Engineer: What is the target, and where does the binder sit?

Analyst: It is a gamma-glutamylcyclotransferase family protein from Gammaproteobacteria, possibly just one domain. The site is mostly loops, with aromatic and acidic side chains. Every structure and binding effect here is a computed prediction, not a measurement.

Engineer: The target sequence is: MAGFLLSGVSIDGAGAVRVFVYGTLRKGQANHGQLRSAEFLGRHRTEPEFRMLDLGPYPGVARGGRTAITGEVYAINQTILVRLDRLEDYPQTYDRERLATPWGPAFIYLYRWPTLDSPTVASGDWPSHRARRS

The starting binder, a nanobody numbered sequentially along its chain, is: QVQLQESGGGLVQPGGSLRLSCAASGSDFSLYIMGWYRQVPGKERELVATIYSDDRTAFADSARGRFTISRGNAKNTVYLQMNNLKPEDTAVYYCWSPGFGGSRRATWGQGTQVTVSS

The predicted pose of the binder on its target:
Amino acid sequence: MAGFLLSGVSIDGAGAVRVFVYGTLRKGQANHGQLRSAEFLGRHRTEPEFRMLDLGPYPGVARGGRTAITGEVYAINQTILVRLDRLEDYPQTYDRERLATPWGPAFIYLYRWPTLDSPTVASGDWPSHRARRS
Amino acid sequence: QVQLQESGGGLVQPGGSLRLSCAASGSDFSLYIMGWYRQVPGKERELVATIYSDDRTAFADSARGRFTISRGNAKNTVYLQMNNLKPEDTAVYYCWSPGFGGSRRATWGQGTQVTVSS
Repeated sequence: MAGFLLSGVSIDGAGAVRVFVYGTLRKGQANHGQLRSAEFLGRHRTEPEFRMLDLGPYPGVARGGRTAITGEVYAINQTILVRLDRLEDYPQTYDRERLATPWGPAFIYLYRWPTLDSPTVASGDWPSHRARRS
Repeated sequence: QVQLQESGGGLVQPGGSLRLSCAASGSDFSLYIMGWYRQVPGKERELVATIYSDDRTAFADSARGRFTISRGNAKNTVYLQMNNLKPEDTAVYYCWSPGFGGSRRATWGQGTQVTVSS
């Protein structure tokens, strides 16, 4: 019964979905061009239930911790979703989970690799952290 | 595309030492996270040591105090110095990076065998 295992996937009737981006996909960051044709819905800061990891050239977010994550929510189509999945090496490096936002559920990419004592970004705001790190 | 190549494995007696090397070919190595996993046949791979882009290091409890991880003078090489080796350290050791540049795709080396036996 593989179909029941897939019932947790949210698929809008028009094929549009929402994504919450917190790292290199944000405005002004290196991969933002992937969202050029997407509709920007607004900025959002999550509940403080995560930790943000400084992975060097990009961040990762994982559950567990007391950091609220600052990000941006976009409405995207399936073409964009496929490109984001490839960028994030889904489901190997990042997995997708659903996150409540003021615009409804959105996918968030969560980092899957073990991180021992990884450096963290206490602010939960990658662009601000990246600018200060140099 | 980055490729990782391990070397330095071998047979060593309990209490001995080995230094494993991981050479990365590709773009600027110093900006990436590197780590060492090990795998005993029939068991899951376990993360043993990590070095971050700012050269901070972290270790699994089983390795803490006995292993060190460092970057070489040529920034594309990472070393795992293993001291006071025990039979329990016998495994295939893999160099690993979670990705770099515009790619998040993890890269694994081919593995190098470490055998600790009297």

The first round makes p.Tyr32Gln/p.Gly101Asp. Binder Tyr32, in CDR1, rests on target Pro57, while Gly101, in CDR3, has no lasting contact. What happens?

Analyst: The modelled interface deteriorates, and the binder has no reliable placement. Losing an aromatic ring against proline may matter, but the edits cannot be separated.

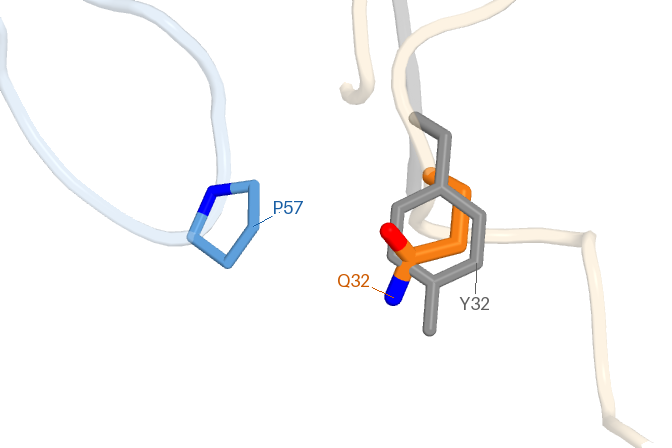
The edit p.Tyr32Gln near target Pro57, with the old side chain gray, the new one orange and target residues blue. Only one of the repeated predictions is pictured each time, with dashes for its possible hydrogen bonds; the description keeps to bonds found in a majority of the models.

Engineer: What about p.Leu31Ala/p.Arg56Gly/p.Pro98Lys? Leu31 grazes target Gly56 and Pro57, Arg56 in CDR2 meets target Pro119, and Pro98's backbone hydrogen-bonds to target Tyr58.

Analyst: A large predicted loss, with no dependable pose. Trimming side chains while removing a loop-stiffening proline could both weaken contacts and loosen CDR3.

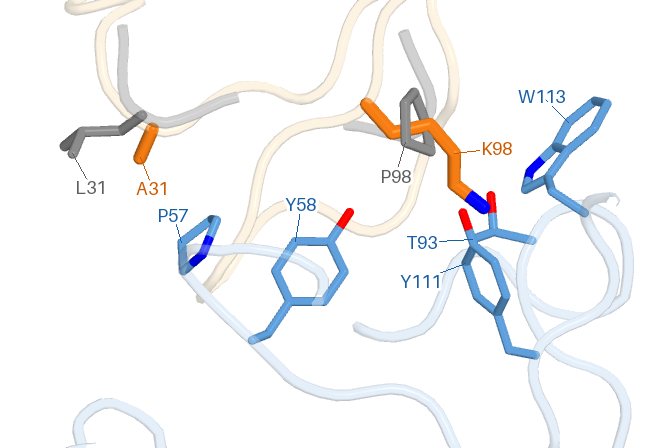
The edits p.Pro98Lys/p.Leu31Ala overlaid on the earlier pose, near target Pro57, Tyr58 and Trp113.

Engineer: And p.Tyr52His/p.Arg56Trp? Both CDR2 residues touch target Pro119, and Tyr52 also hydrogen-bonds to the backbone of target Thr115 and Ser118.

Analyst: This is predicted to impair binding, and the placement becomes uncertain. Histidine may be too short for those bonds, or tryptophan too bulky.

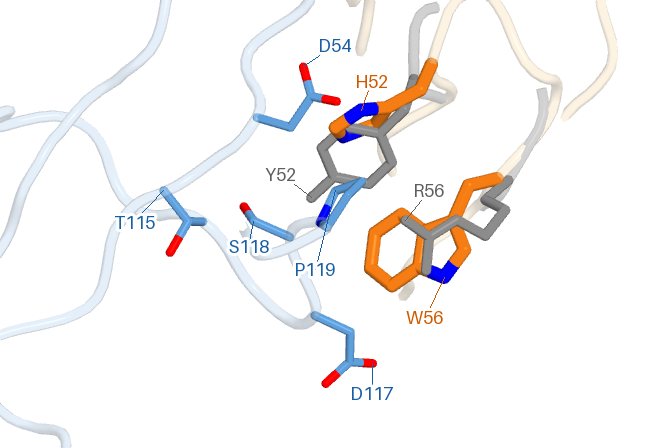
The edits p.Tyr52His/p.Arg56Trp overlaid on the earlier pose, near target Thr115, Ser118 and Pro119.

Engineer: How does p.Ala58Glu fare? That CDR2 alanine lies against target Leu116 and Asp117.

Analyst: It brings a predicted loss and no trustworthy pose. A longer, acidic side chain probably crowds this loop and repels the aspartate.

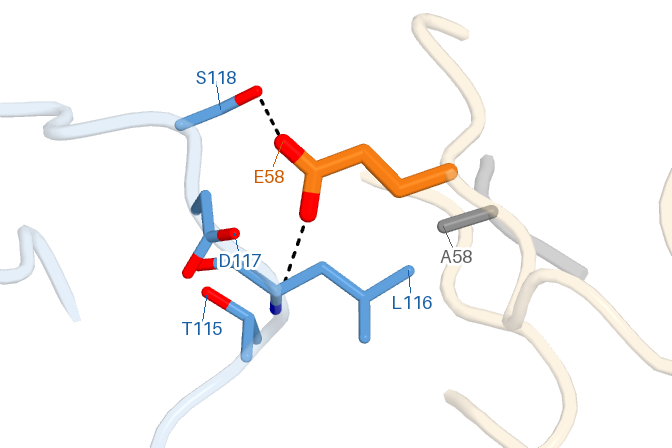
The edit p.Ala58Glu beside target Leu116 and Asp117.

Engineer: Next is p.Pro98Asn/p.Arg104Trp. Pro98 has its backbone bond to target Tyr58. Arg104, in CDR3, forms a salt bridge with target Glu88, hydrogen-bonds to Thr24 and Thr93, and lies against Tyr58 and Tyr94.

Analyst: The modelled interface deteriorates, leaving the pose unresolved. Tryptophan cannot form that salt bridge, though losing the proline may also contribute. The starting binder remains the best design so far.

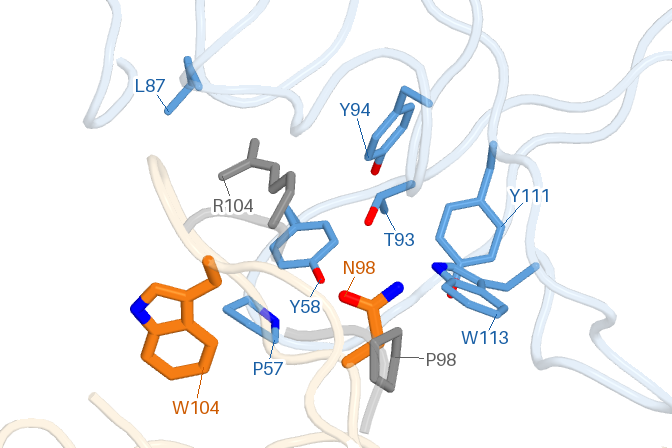
The edits p.Arg104Trp/p.Pro98Asn overlaid on the earlier pose, near target Tyr58, Thr93 and Tyr94.

Engineer: What does p.Ala106Ile do? This CDR3 alanine touches target Trp113.

Analyst: The modelled interface improves, and the edit is kept. Isoleucine reaches target Thr93 as well as Trp113, plausibly filling space beside the ring. Binder Tyr37 also meets Trp113, while binder Tyr32 shifts from target Pro57 to Leu55 and Gly56.

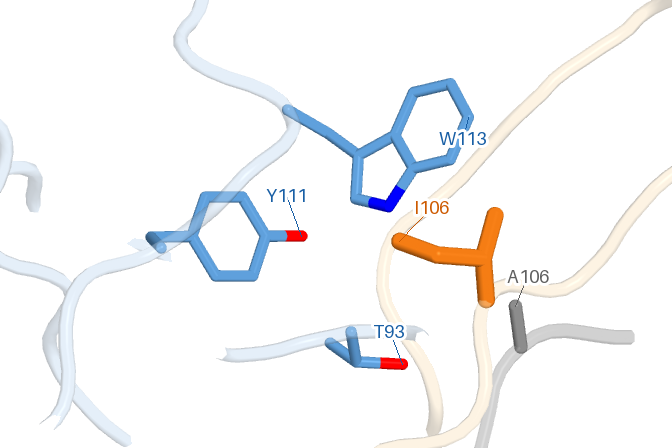
The edit p.Ala106Ile among target Thr93, Tyr111 and Trp113.

Engineer: Then p.Ala58Gly/p.Phe59Leu, in CDR2? Ala58 rests on target Leu116, which Phe59 only brushes.

Analyst: A predicted gain, so both carry forward. The new residues merely skim target Leu116 and Asp117, but binder Tyr52 now lies against Leu116 and hydrogen-bonds to its backbone, and binder Leu47 meets target Pro114. Smaller side chains may let this face settle, although binder Tyr32 and Thr50 lose contacts.

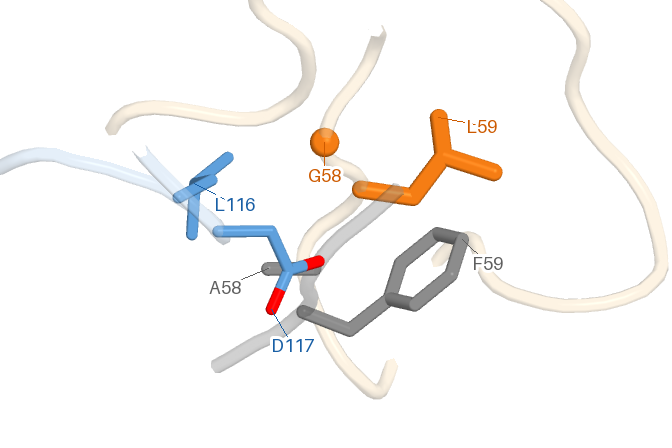
The edits p.Ala58Gly/p.Phe59Leu beside target Leu116 and Asp117.

Engineer: What about p.Leu59Arg/p.Ile106Gln? Leu59 skims target Leu116 and Asp117, and Ile106 touches target Thr93 and Trp113.

Analyst: The modelled interface deteriorates sharply. Arg59 stays peripheral, Gln106 loses Thr93, and binder Trp108 leaves Trp113. A polar amide may suit this hydrophobic cluster poorly, though it is not tested alone.

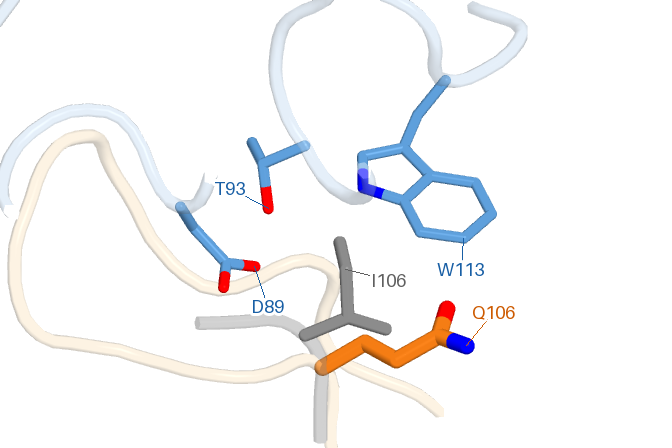
The edit p.Ile106Gln near target Asp89, Thr93 and Trp113.

Engineer: And p.Leu59Met/p.Arg104Lys? Leu59 is at the margin, while Arg104 has its network around target Glu88.

Analyst: Predicted binding is essentially unchanged, and neither edit is kept. Met59 remains marginal. Lysine loses the bond to target Thr24 but retains the salt bridge, the backbone bond to Thr93 and contact with Tyr58 and Tyr94. A long, positive side chain seems to be what counts.

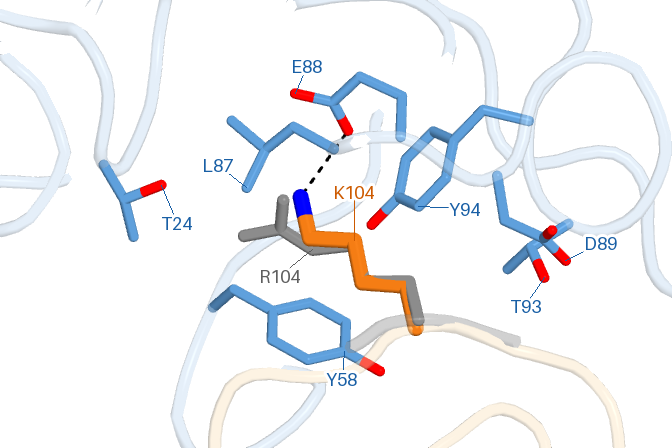
The edit p.Arg104Lys among target Thr24, Tyr58, Glu88 and Tyr94.

Engineer: How about p.Gly99Gln/p.Arg105Glu, in CDR3? Gly99 grazes target Tyr58, and Arg105 now only brushes target Asp89 and Thr93.

Analyst: A large predicted loss. Gln99 hydrogen-bonds to the backbone of target Thr93, but Glu105 holds no stable contact and binder Ile106 loses Thr93. Repulsion near target Asp89 is plausible, as is lost glycine flexibility.

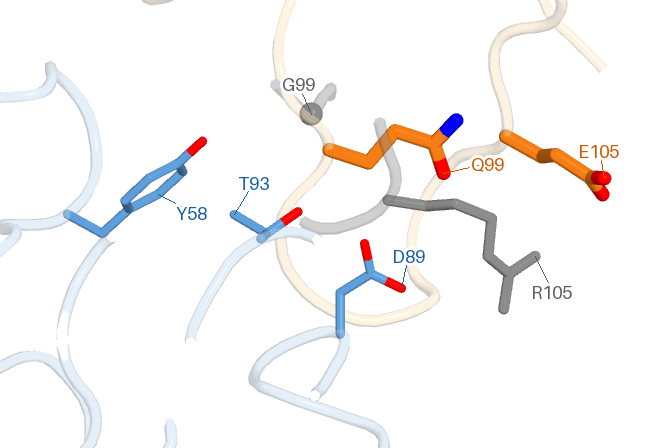
The edits p.Gly99Gln/p.Arg105Glu near target Tyr58, Asp89 and Thr93.

Engineer: What comes of p.Leu59Asn/p.Arg105Gln/p.Ile106Phe? Leu59 and Arg105 touch the target only lightly, while Ile106 lies against target Thr93 and Trp113.

Analyst: Together they are predicted to impair binding. Asn59 stays peripheral, Gln105 meets target Asp89, and Phe106 keeps both partners. However, binder Trp96 loses Trp113 and binder Tyr52 loses its packing against target Leu116. The larger ring may displace its neighbours.

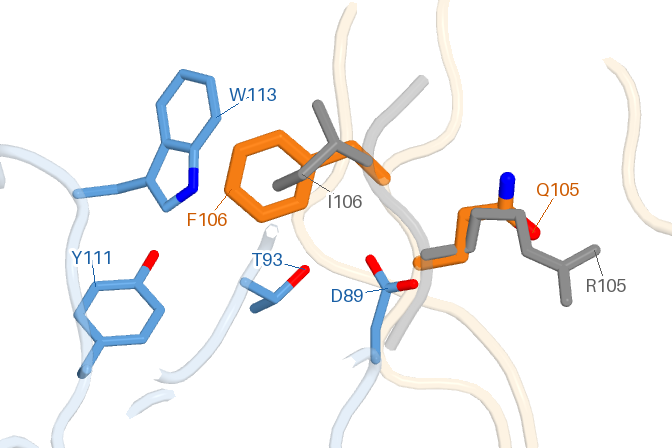
The edits p.Ile106Phe/p.Arg105Gln near target Asp89, Thr93 and Trp113.

Engineer: And p.Phe29Ile/p.Phe100Leu, in CDR1 and CDR3? Neither phenylalanine has a persistent target contact.

Analyst: The modelled interface improves, making this the best design so far. Neither replacement engages the target either, so contacts do not explain the gain.

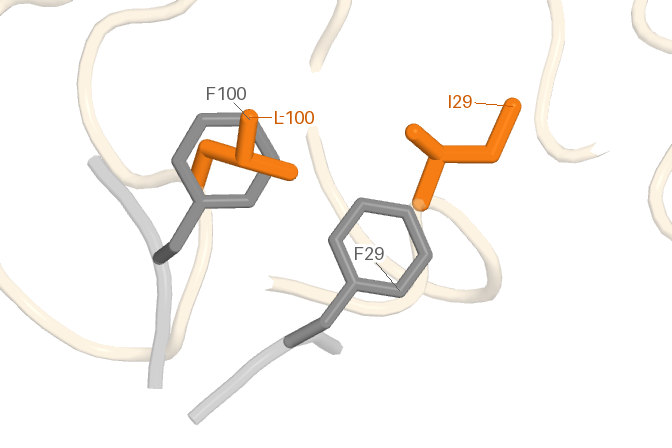
The edits p.Phe29Ile/p.Phe100Leu, with the old binder overlaid on the new pose and no target residue close enough to draw.

Engineer: Next, p.Leu31Asp/p.Gly58Ser/p.Arg104His? Leu31 grazes target Pro57, Gly58 skims target Leu116 and Asp117, and Arg104 pairs with target Glu88.

Analyst: Predicted binding suffers a large loss, with no credible pose. Histidine, shorter and mostly neutral, probably cannot sustain the salt bridge, though the other edits may contribute.

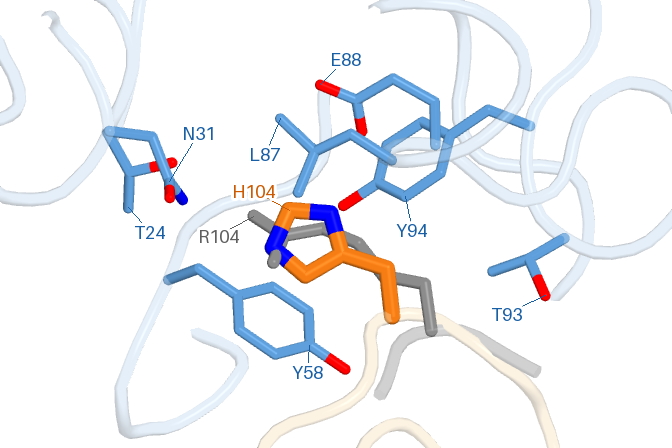
The edit p.Arg104His among target Thr24, Tyr58, Glu88 and Tyr94.

Engineer: What about p.Tyr52Glu/p.Arg104Asn? Tyr52 lies along target Leu116 through Pro119, bonding to the backbone, and Arg104 still holds target Glu88.

Analyst: The modelled interface deteriorates severely, and no placement is reliable. Two likely anchors go at once: an acid replaces the ring near target Asp117, and a short amide replaces the positive charge.

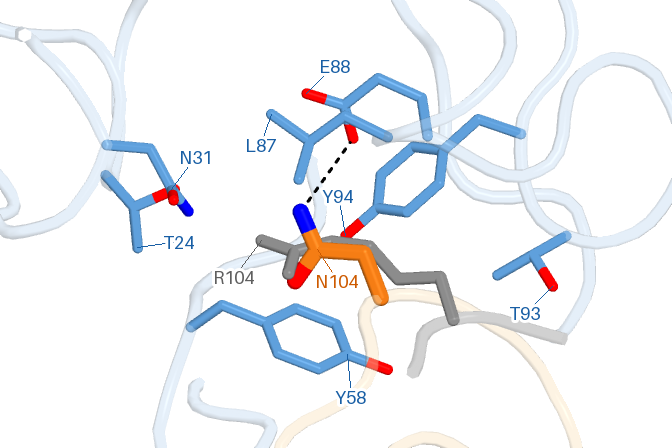
The edit p.Arg104Asn among target Thr24, Tyr58, Glu88 and Tyr94.

Engineer: And p.Leu31Asp/p.Ile33Thr/p.Asp54Tyr? In CDR1, Leu31 grazes target Pro57 and Ile33 rests on target Leu55. In CDR2, Asp54 brushes target Pro119.

Analyst: These are predicted to improve binding, and all are kept. Thr33 hydrogen-bonds to the Leu55 backbone through both its side chain and its own backbone. Tyr54 lies against target Arg133, which Asp31 lightly touches. Binder Tyr32 and Gly99 engage target Tyr58, and binder Arg104 reaches target Leu87. Polar anchoring to exposed backbone may help, but no edit can take sole credit.

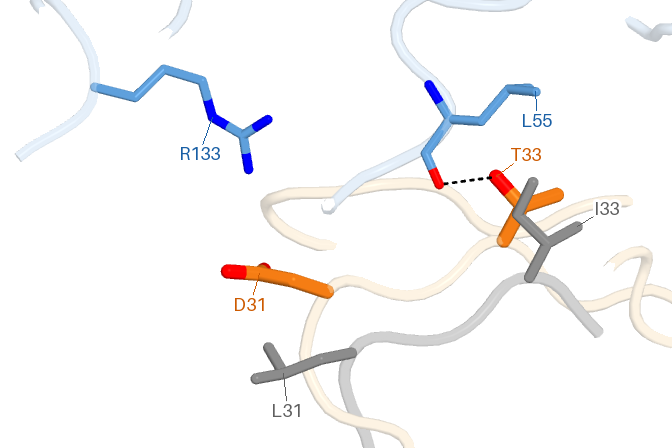
The edits p.Leu31Asp/p.Ile33Thr near target Leu55 and Arg133.

Engineer: What does the reversal p.Ile106Ala do? Ile106 still touches target Thr93 and Trp113.

Analyst: The modelled interface holds about level, so isoleucine stays. Alanine loses Thr93, but binder Pro98 now meets Trp113 and may compensate. Isoleucine's earlier advantage apparently depends on the surrounding design.

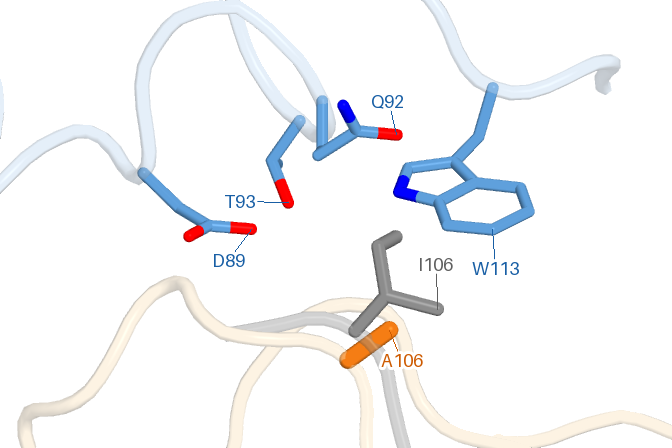
The edit p.Ile106Ala near target Thr93 and Trp113.

Engineer: And p.Ile106Trp, replacing that same isoleucine against target Thr93 and Trp113?

Analyst: A large predicted loss. Tryptophan keeps both partners, and binder Tyr54 and Pro98 gain hydrogen bonds. But binder Tyr37 leaves target Trp113, Tyr32 leaves target Tyr58, and Thr33 loses its backbone-to-backbone bond with target Leu55. The bulk probably pushes the binder out of register.

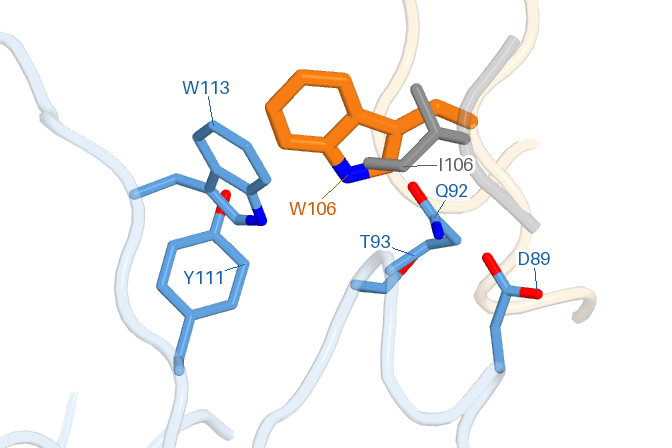
The edit p.Ile106Trp near target Thr93, Tyr111 and Trp113.

Engineer: Which design is best overall?

Analyst: The one carrying p.Phe29Ile/p.Leu31Asp/p.Ile33Thr/p.Asp54Tyr/p.Ala58Gly/p.Phe59Leu/p.Phe100Leu/p.Ala106Ile. It shows a large predicted gain over the start, with a confidently modelled interface.

Its sequence is: QVQLQESGGGLVQPGGSLRLSCAASGSDISDYTMGWYRQVPGKERELVATIYSYDRTGLADSARGRFTISRGNAKNTVYLQMNNLKPEDTAVYYCWSPGLGGSRRITWGQGTQVTVSS

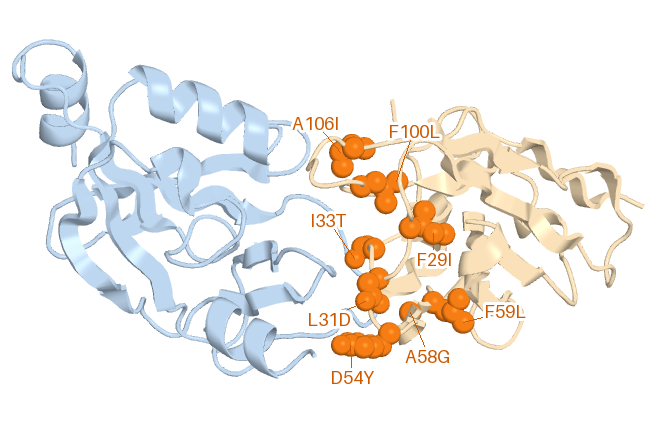
The final complex, with the target pale blue, the binder pale orange and side chains differing from the start as orange spheres.

Engineer: So what does this target want from a binder?

Analyst: The predictions favor a long, positive side chain at binder position 104, arginine or lysine, pairing with target Glu88 beside Tyr58 and Tyr94. They favor a hydrophobic cluster around target Trp113, built from binder Tyr37, Trp96, Trp108 and isoleucine or alanine at 106.

Along target Leu116 through Pro119, the best model uses binder Leu47 and Tyr52, with a tiny residue at 58 and binder Arg64 pairing with target Asp117. Binder Tyr32 covers target Pro57 and Tyr58, Thr33 bonds to the target's Leu55 backbone, and Tyr54 meets target Arg133, though these are never tested singly.

The clearest things to avoid are tryptophan at binder position 106 and glutamate at 58. From combined edits, and so less certainly, the predictions also disfavor acids at 52 or 105, phenylalanine or glutamine at 106, replacing Pro98, and losing the positive charge at 104.